A lysine on one of the target's helices is the landmark of this site: in the starting design, several binder side chains gather along it and a glutamate pairs with its charged tip. The target is an HTH arsR-type domain-containing protein, and the binder is an 88-residue minibinder that meets it mainly through its second helix. All structures and binding effects described here come from prediction, not from measurement.

Target sequence: MRAIKHPDTSEFILERMLYALSDPVRLEIVRHLAAVPTASCGELDGGRPKSSVSHHFRVLRESGLVLTEYVGTTHMNRLRQADLESRFPGLIGAILGQRQRP

Starting binder sequence: GVYEYDFPLPGGYRLLERIPIEGDDFEYYFKLVEERMEKKAEELIAKGFDEKEVKKTIYDITFWIMSDLDENMQERKEAKARKKGHHQ

Structure prediction before any mutation:
Amino acid sequence: MRAIKHPDTSEFILERMLYALSDPVRLEIVRHLAAVPTASCGELDGGRPKSSVSHHFRVLRESGLVLTEYVGTTHMNRLRQADLESRFPGLIGAILGQRQRP
Amino acid sequence: GVYEYDFPLPGGYRLLERIPIEGDDFEYYFKLVEERMEKKAEELIAKGFDEKEVKKTIYDITFWIMSDLDENMQERKEAKARKKGHHQ
Repeated sequence: MRAIKHPDTSEFILERMLYALSDPVRLEIVRHLAAVPTASCGELDGGRPKSSVSHHFRVLRESGLVLTEYVGTTHMNRLRQADLESRFPGLIGAILGQRQRP
Repeated sequence: GVYEYDFPLPGGYRLLERIPIEGDDFEYYFKLVEERMEKKAEELIAKGFDEKEVKKTIYDITFWIMSDLDENMQERKEAKARKKGHHQ
């Protein structure tokens, strides 16, 4: 099986992270992951098509926001909060502290 | 190209899927995978396997395949863009 690719923290690019967060679905996923240690793609899919959710997670992984690993065949996801804080001190906390409008 | 997938299923069965990808219409292939996986889940439930376990297993496998197809779609788009740019 193909290993899941994740950028090293030195490869995080601010513009790429901001692009990833500009989509309301991806922002919702990130806010959920900030509230739990891990979650499966199924727990985060919001009833959306699997191909769409798979695309969202690829974008989130490429930005450095999300780390995905296999537990069996399940994609388990977590926010790379420590890595993000190391690369962009204070940034992810500021973003996550904003009230989401209904 | 042909993408081949081999996963364990409940009851000692194996899922062996072969997805022939002959063009760039990946929406067609995403729908094909979804349809095949739904049918596989129905078959296993009809054989008497636990519905909850079957649905979880098939869901996870479907995400595996969708993720692989998404990466291959991206690679094909990038390769096509390099070929076009090379001619200019």

Each variant makes one mutation in the incumbent, the best binder so far, and is compared with it. A mutation is carried forward only when its variant becomes the incumbent.

## Aspartate at 74

Our model estimates that aspartate in place of Gln74 diminishes binding. The glutamine, on the binder's second helix, rests against target Arg58. Aspartate keeps that contact and adds a salt bridge, while binder Glu71 gains another with target Lys5. These apparently favorable changes do not explain the loss.

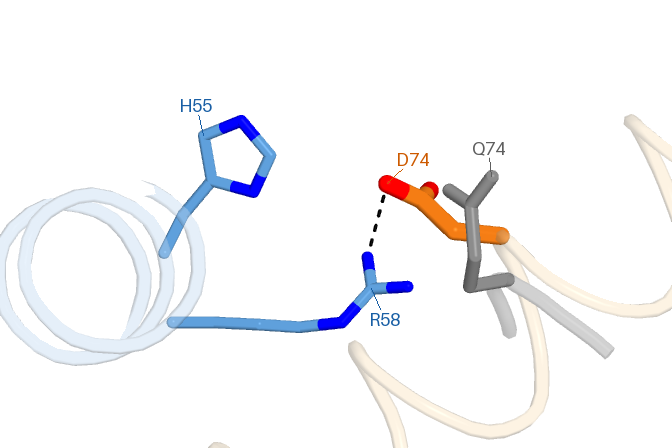
Aspartate (orange) in place of Gln74 (gray), with target His55 and Arg58 in blue. Throughout, dashed lines are the polar contacts of just the one model drawn; the text follows the consensus of the predictions, so the two can differ.

## Asparagine at 59

The modeled complex suggests that asparagine in place of Tyr59 greatly tightens binding. The tyrosine, on the second helix, lies against target Gly42 and Lys50 and hydrogen bonds to target Asp45. Asparagine concentrates on Lys50, both touching it and hydrogen bonding to it, and binder Phe63 takes over the contact with Gly42. A small amide may suit the lysine better while leaving room for the neighboring ring. This variant becomes the incumbent.

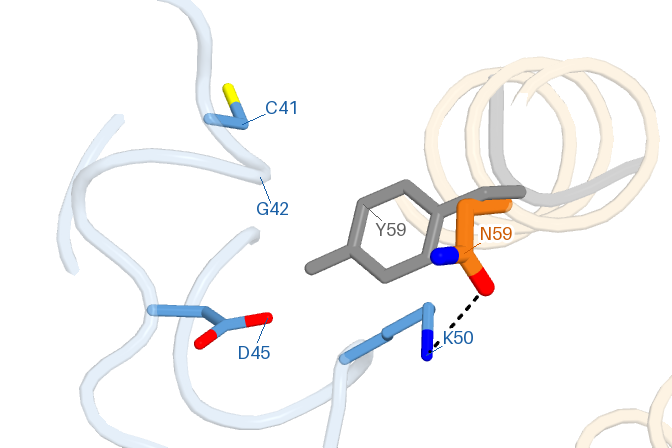
Asparagine in place of Tyr59, with target Cys41, Gly42, Asp45 and Lys50.

## Serine at 68

Given serine in place of Asp68, predicted binding drops. The aspartate, on the second helix, forms a salt bridge with target Arg2. Serine only grazes target Met1, and binder Asn72 also loses its hydrogen bond to Arg2. A short, neutral side chain seems less able to hold the target's N-terminal segment.

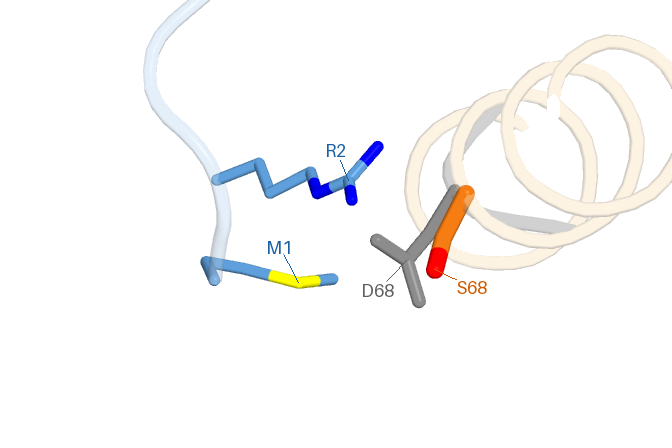
Serine in place of Asp68, with target Met1 and Arg2.

## Glutamate at 30

Glutamate in place of Phe30 produces much looser computed binding. From the binder's first helix, the phenylalanine leans on target Ser51. Glutamate still touches that serine and hydrogen bonds to it and to the target backbone at Lys50 and Ser51; binder Phe26 also comes into contact with Ser51. The new bonds may not repay the cost of drawing a carboxylate out of water and giving up the ring.

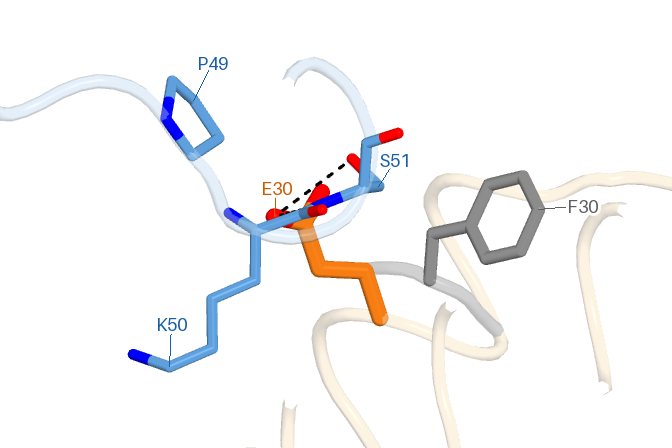
Glutamate in place of Phe30, with target Pro49, Lys50 and Ser51.

## Histidine at 60

The variant with histidine in place of Asp60 is predicted to perform far worse than the incumbent. The aspartate, on the second helix, sits against target Thr73 and Thr74 and hydrogen bonds to the latter. Histidine keeps the Thr74 contacts but leaves Thr73, and binder Lys56 loses its own hydrogen bond to Thr74. The bulkier, largely neutral ring probably unsettles this polar cluster.

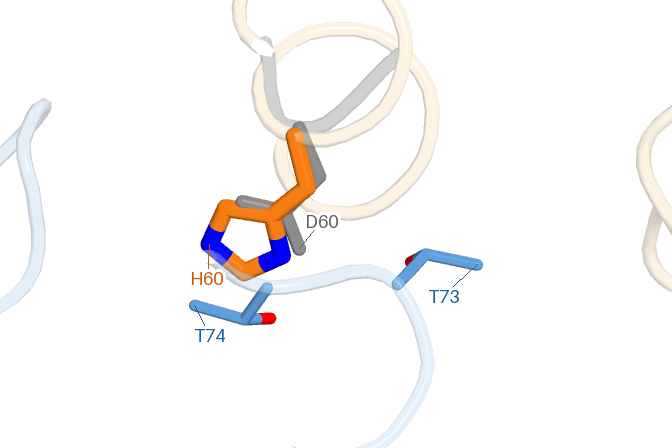
Histidine in place of Asp60, with target Thr73 and Thr74.

## Aspartate at 34

The binder with aspartate in place of Glu34 roughly matches the incumbent in predicted binding. This first-helix glutamate pairs with target Lys50 in the starting design, but in the incumbent it only brushes target Pro49, Lys50 and Ser51. Aspartate keeps the charge and a faint contact with Lys50, which may be why little changes, even though binder Trp64 slips off target Thr73. Glu34 stays.

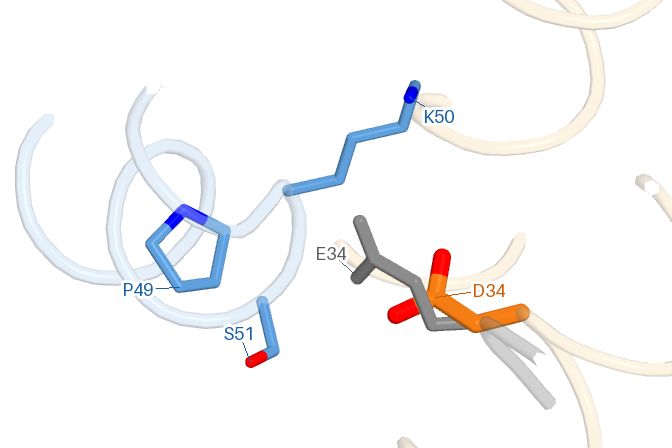
Aspartate in place of Glu34, with target Pro49, Lys50 and Ser51.

## Phenylalanine at 34

Our model estimates that phenylalanine in place of Glu34 sharply diminishes binding. The glutamate's light contacts disappear, and the ring finds no lasting partner on the target. So small a change in contact hardly accounts for the result, but an acid near target Lys50 may provide attraction even without a direct salt bridge.

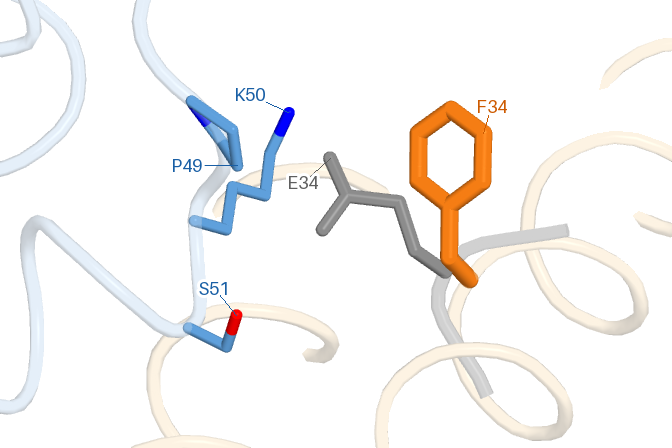
Phenylalanine in place of Glu34, with target Pro49, Lys50 and Ser51.

## Threonine at 60

The modeled complex suggests that threonine in place of Asp60 loosens binding greatly. Threonine still lies against target Thr73 and Thr74, but neither it nor binder Lys56 now hydrogen bonds to Thr74. Filling the space appears insufficient, and a hydroxyl on a branched side chain seems a poor stand-in for the carboxylate.

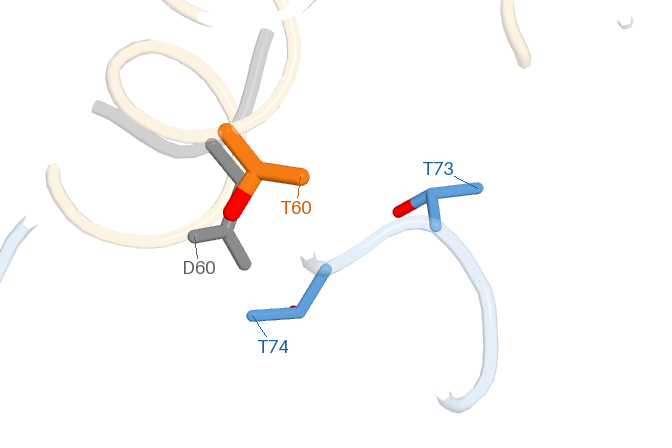
Threonine in place of Asp60, with target Thr73 and Thr74.

## Threonine at 70

Given threonine in place of Asp70, predicted binding drops steeply. The aspartate, on the second helix, fits against target His55 and Arg58 and forms a salt bridge with the arginine, which threonine scarcely reaches. Binder Glu71 also loses its salt bridge with target Arg61, and binder Asp60 its contact with target Thr73. This basic face of the target likely needs an acidic partner.

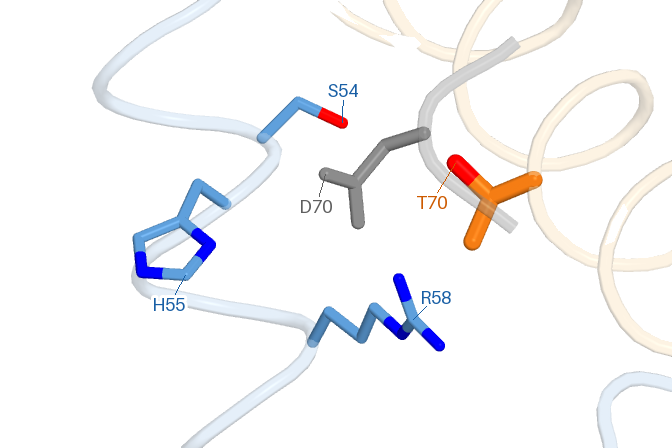
Threonine in place of Asp70, with target Ser54, His55 and Arg58.

## Glutamine at 68

Glutamine in place of Asp68 produces far looser modeled binding. The salt bridge with target Arg2 goes, and glutamine makes no stable contact. Binder Trp64, Glu71 and Asn72 lose links to target Thr73, Arg61 and Arg2, respectively. New hydrogen bonds from binder Asp60, Trp64 and Asp70 to target Thr73, Tyr70 and His55 do not compensate. As with serine, releasing Arg2 is a likely cause.

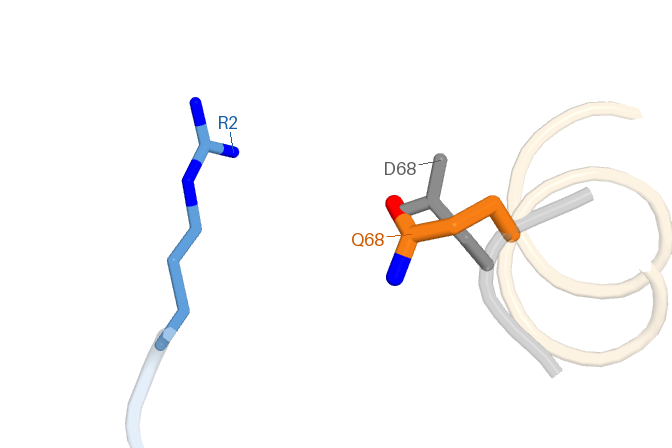
Glutamine in place of Asp68, with target Arg2.

## Tryptophan at 34

The variant with tryptophan in place of Glu34 is expected to bind far worse than the incumbent. For all its size, tryptophan only skims target Lys50. With aspartate tolerated and both aromatics costly, this position appears to contribute through charge more than through contact area.

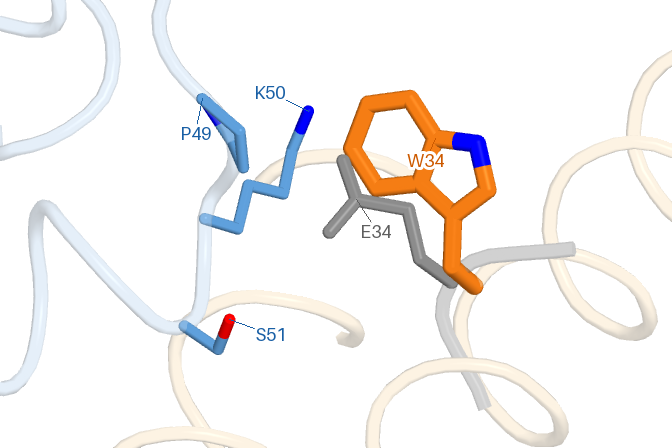
Tryptophan in place of Glu34, with target Pro49, Lys50 and Ser51.

## Glutamate at 72

The binder with glutamate in place of Asn72 is predicted to outbind the incumbent. At this second-helix position, a hydrogen bond to target Arg2 becomes a salt bridge. On the binder's first strand, Tyr3 now touches and hydrogen bonds to that arginine, and Tyr5 meets target Met1. Binder Asp68 gives up its salt bridge with Arg2, and binder Asp60 leaves target Thr73, but the broader hold on the target's N-terminus seems to outweigh both. This variant becomes the incumbent, carrying Asn59 and Glu72.

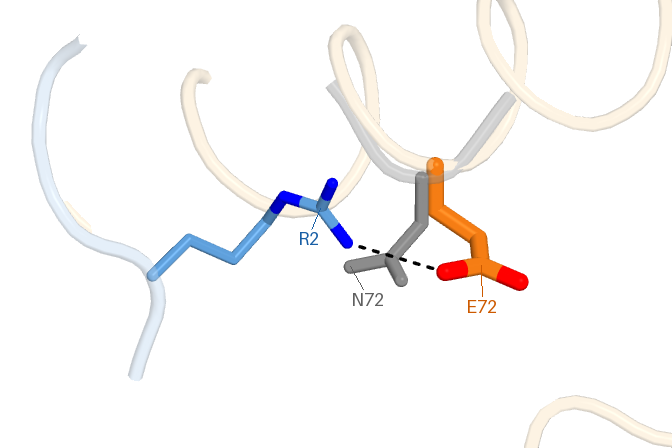
Glutamate in place of Asn72, with target Arg2.

## Isoleucine at 63

Our model estimates that isoleucine in place of Phe63 diminishes binding. The ring, on the second helix, nestles among target Cys41, Gly42, Lys50 and Val53; of these, isoleucine reaches only Cys41 and Lys50. Backbone hydrogen bonds form from binder positions 63 and 67 to target Ser54, and binder Ile61 meets target Thr73. Binder Trp64 trades a hydrogen bond to target Tyr70 for contact with target His75. The rearrangement apparently cannot make up for a less completely filled pocket.

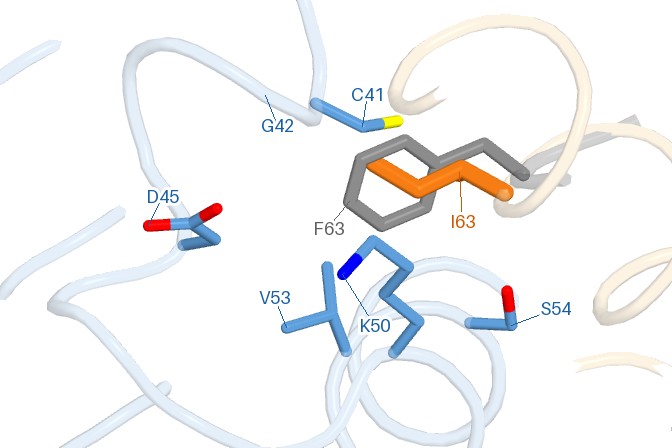
Isoleucine in place of Phe63, with target Cys41, Gly42, Asp45, Lys50, Val53 and Ser54.

## Asparagine at 60

The modeled complex suggests that asparagine in place of Asp60 loosens binding. Both side chains touch target Thr74 and hydrogen bond to it, so the contacts offer no explanation. Since asparagine nearly reproduces aspartate's shape, and histidine and threonine also fall short, the negative charge itself may matter.

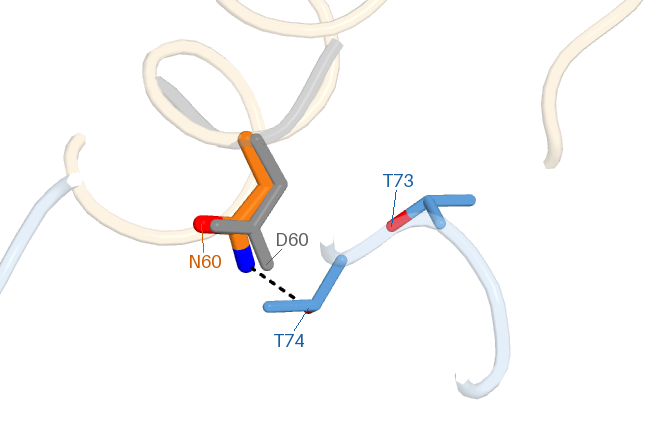
Asparagine in place of Asp60, with target Thr73 and Thr74.

## Proline at 68

Given proline in place of Asp68, computed binding falls sharply. In this incumbent, the aspartate rests on target Arg2 and hydrogen bonds to its backbone. Proline keeps the contact without the bond, and binder Tyr3 and Tyr5 let go of target Arg2 and Met1. Once again a polar link to Arg2 is lost, and proline, lacking a backbone amide hydrogen, may also distort the helix.

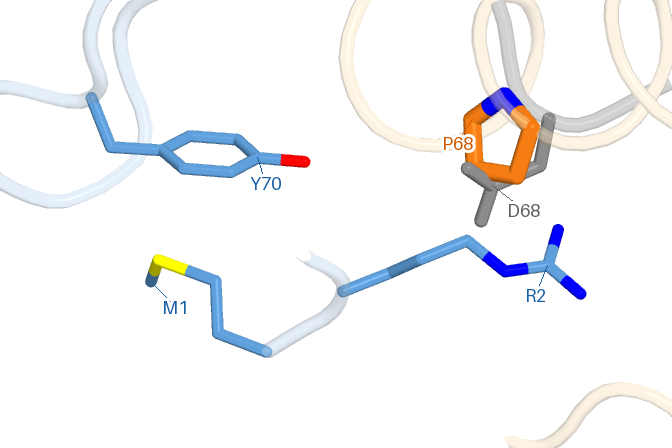
Proline in place of Asp68, with target Met1, Arg2 and Tyr70.

## Glutamate at 67

Glutamate in place of Ser67 produces looser predicted binding. This second-helix position exchanges a hydrogen bond to target Arg61 for a salt bridge, and binder Trp64 and Asp70 gain contacts with target His75 and His55. However, binder Tyr5 leaves target Met1, and binder Trp64 and Asp68 lose their hydrogen bonds to target Tyr70 and the Arg2 backbone. The longer side chain may win its charge pair at its neighbors' expense.

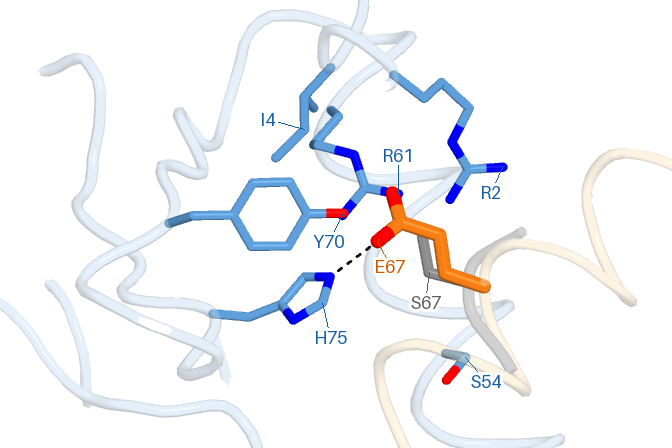
Glutamate in place of Ser67, with target Arg2, Ile4, Ser54, Arg61, Tyr70 and His75.

## Isoleucine at 64

The variant with isoleucine in place of Trp64 is predicted to perform better than the incumbent. The tryptophan, on the second helix, contacts target Met1, Tyr70 and Thr73 and hydrogen bonds to the tyrosine. Isoleucine forgoes that bond but keeps those neighbors and adds target His75. A compact hydrophobic side chain seems to fit this patch more snugly. This variant becomes the incumbent, with Ile64 joining Asn59 and Glu72.

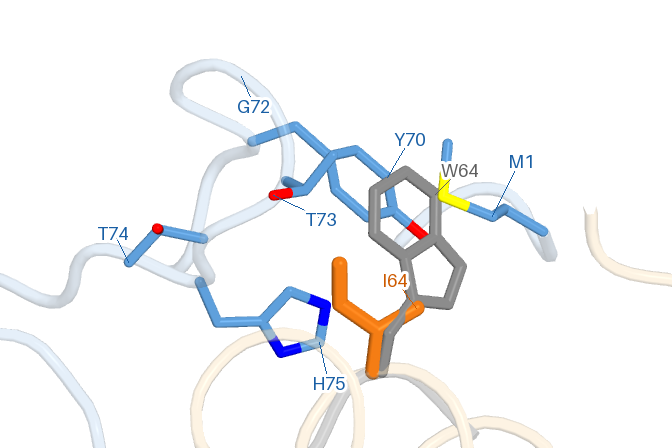
Isoleucine in place of Trp64, with target Met1, Tyr70, Gly72, Thr73, Thr74 and His75.

## Threonine at 61

The binder with threonine in place of Ile61 is predicted to underperform the incumbent by a wide margin. The isoleucine, on the second helix, makes only glancing contact with target Thr73. The variant cannot be placed reliably on the target, so its contacts are unknown. Ile61 might support the binder's own fold, though that is conjecture.

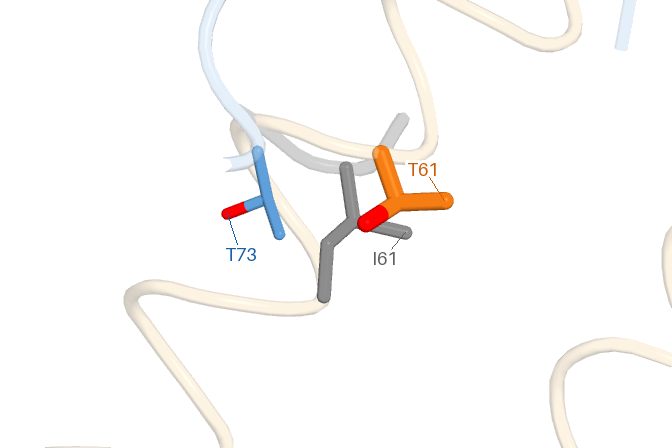
Threonine in place of Ile61, with target Thr73.

## Glutamine at 63

Our model estimates that glutamine in place of Phe63 greatly diminishes binding. Glutamine retains contact with target Cys41 and hydrogen bonds to target Ser54, but abandons target Gly42, Lys50 and Val53. Together with the isoleucine result, this suggests that the pocket favors a broad nonpolar surface over an extra hydrogen bond.

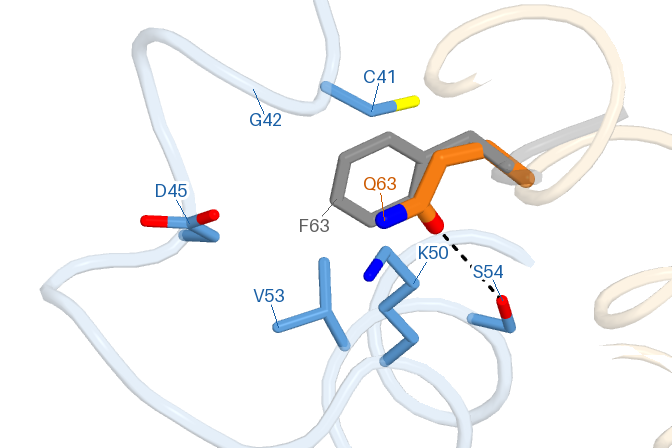
Glutamine in place of Phe63, with target Cys41, Gly42, Asp45, Lys50, Val53 and Ser54.

## What the target wants

The best design overall has asparagine in place of Tyr59, isoleucine in place of Trp64 and glutamate in place of Asn72. Its predicted binding is far better than that of the starting design, and its interface is modeled with confidence.

Final binder sequence: GVYEYDFPLPGGYRLLERIPIEGDDFEYYFKLVEERMEKKAEELIAKGFDEKEVKKTINDITFIIMSDLDEEMQERKEAKARKKGHHQ

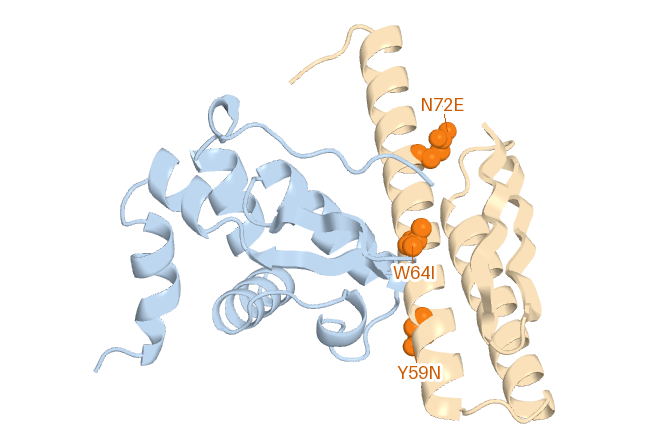
The whole final complex, with the target in pale blue, the binder in pale orange and the side chains that differ from the start as orange spheres.

The predictions favor a binder helix with a nonpolar center: an aromatic ring at 63 for the pocket around target Cys41 and Val53, and a compact hydrophobe at 64 for the patch around target Tyr70 and His75. Target Lys50 is best met by a small amide at binder position 59, alongside binder Thr62 and Met66, while binder Phe30 covers target Ser51.

Around that center, they favor well-placed acids. Binder Asp60 serves target Thr74, binder Asp70 and Glu71 pair with target Arg58 and Arg61, and binder Asp68, Glu72 and Glu75 hold target Arg2 with help from the first strand. Either acid suits binder position 34.

They disfavor removing the charge at binder positions 34, 60, 68 or 70, putting proline in the interface helix, and making Phe30, Ile61 or Phe63 polar. Added acid is no general remedy, since binder positions 67 and 74 do better with their neutral serine and glutamine even though acids there form salt bridges.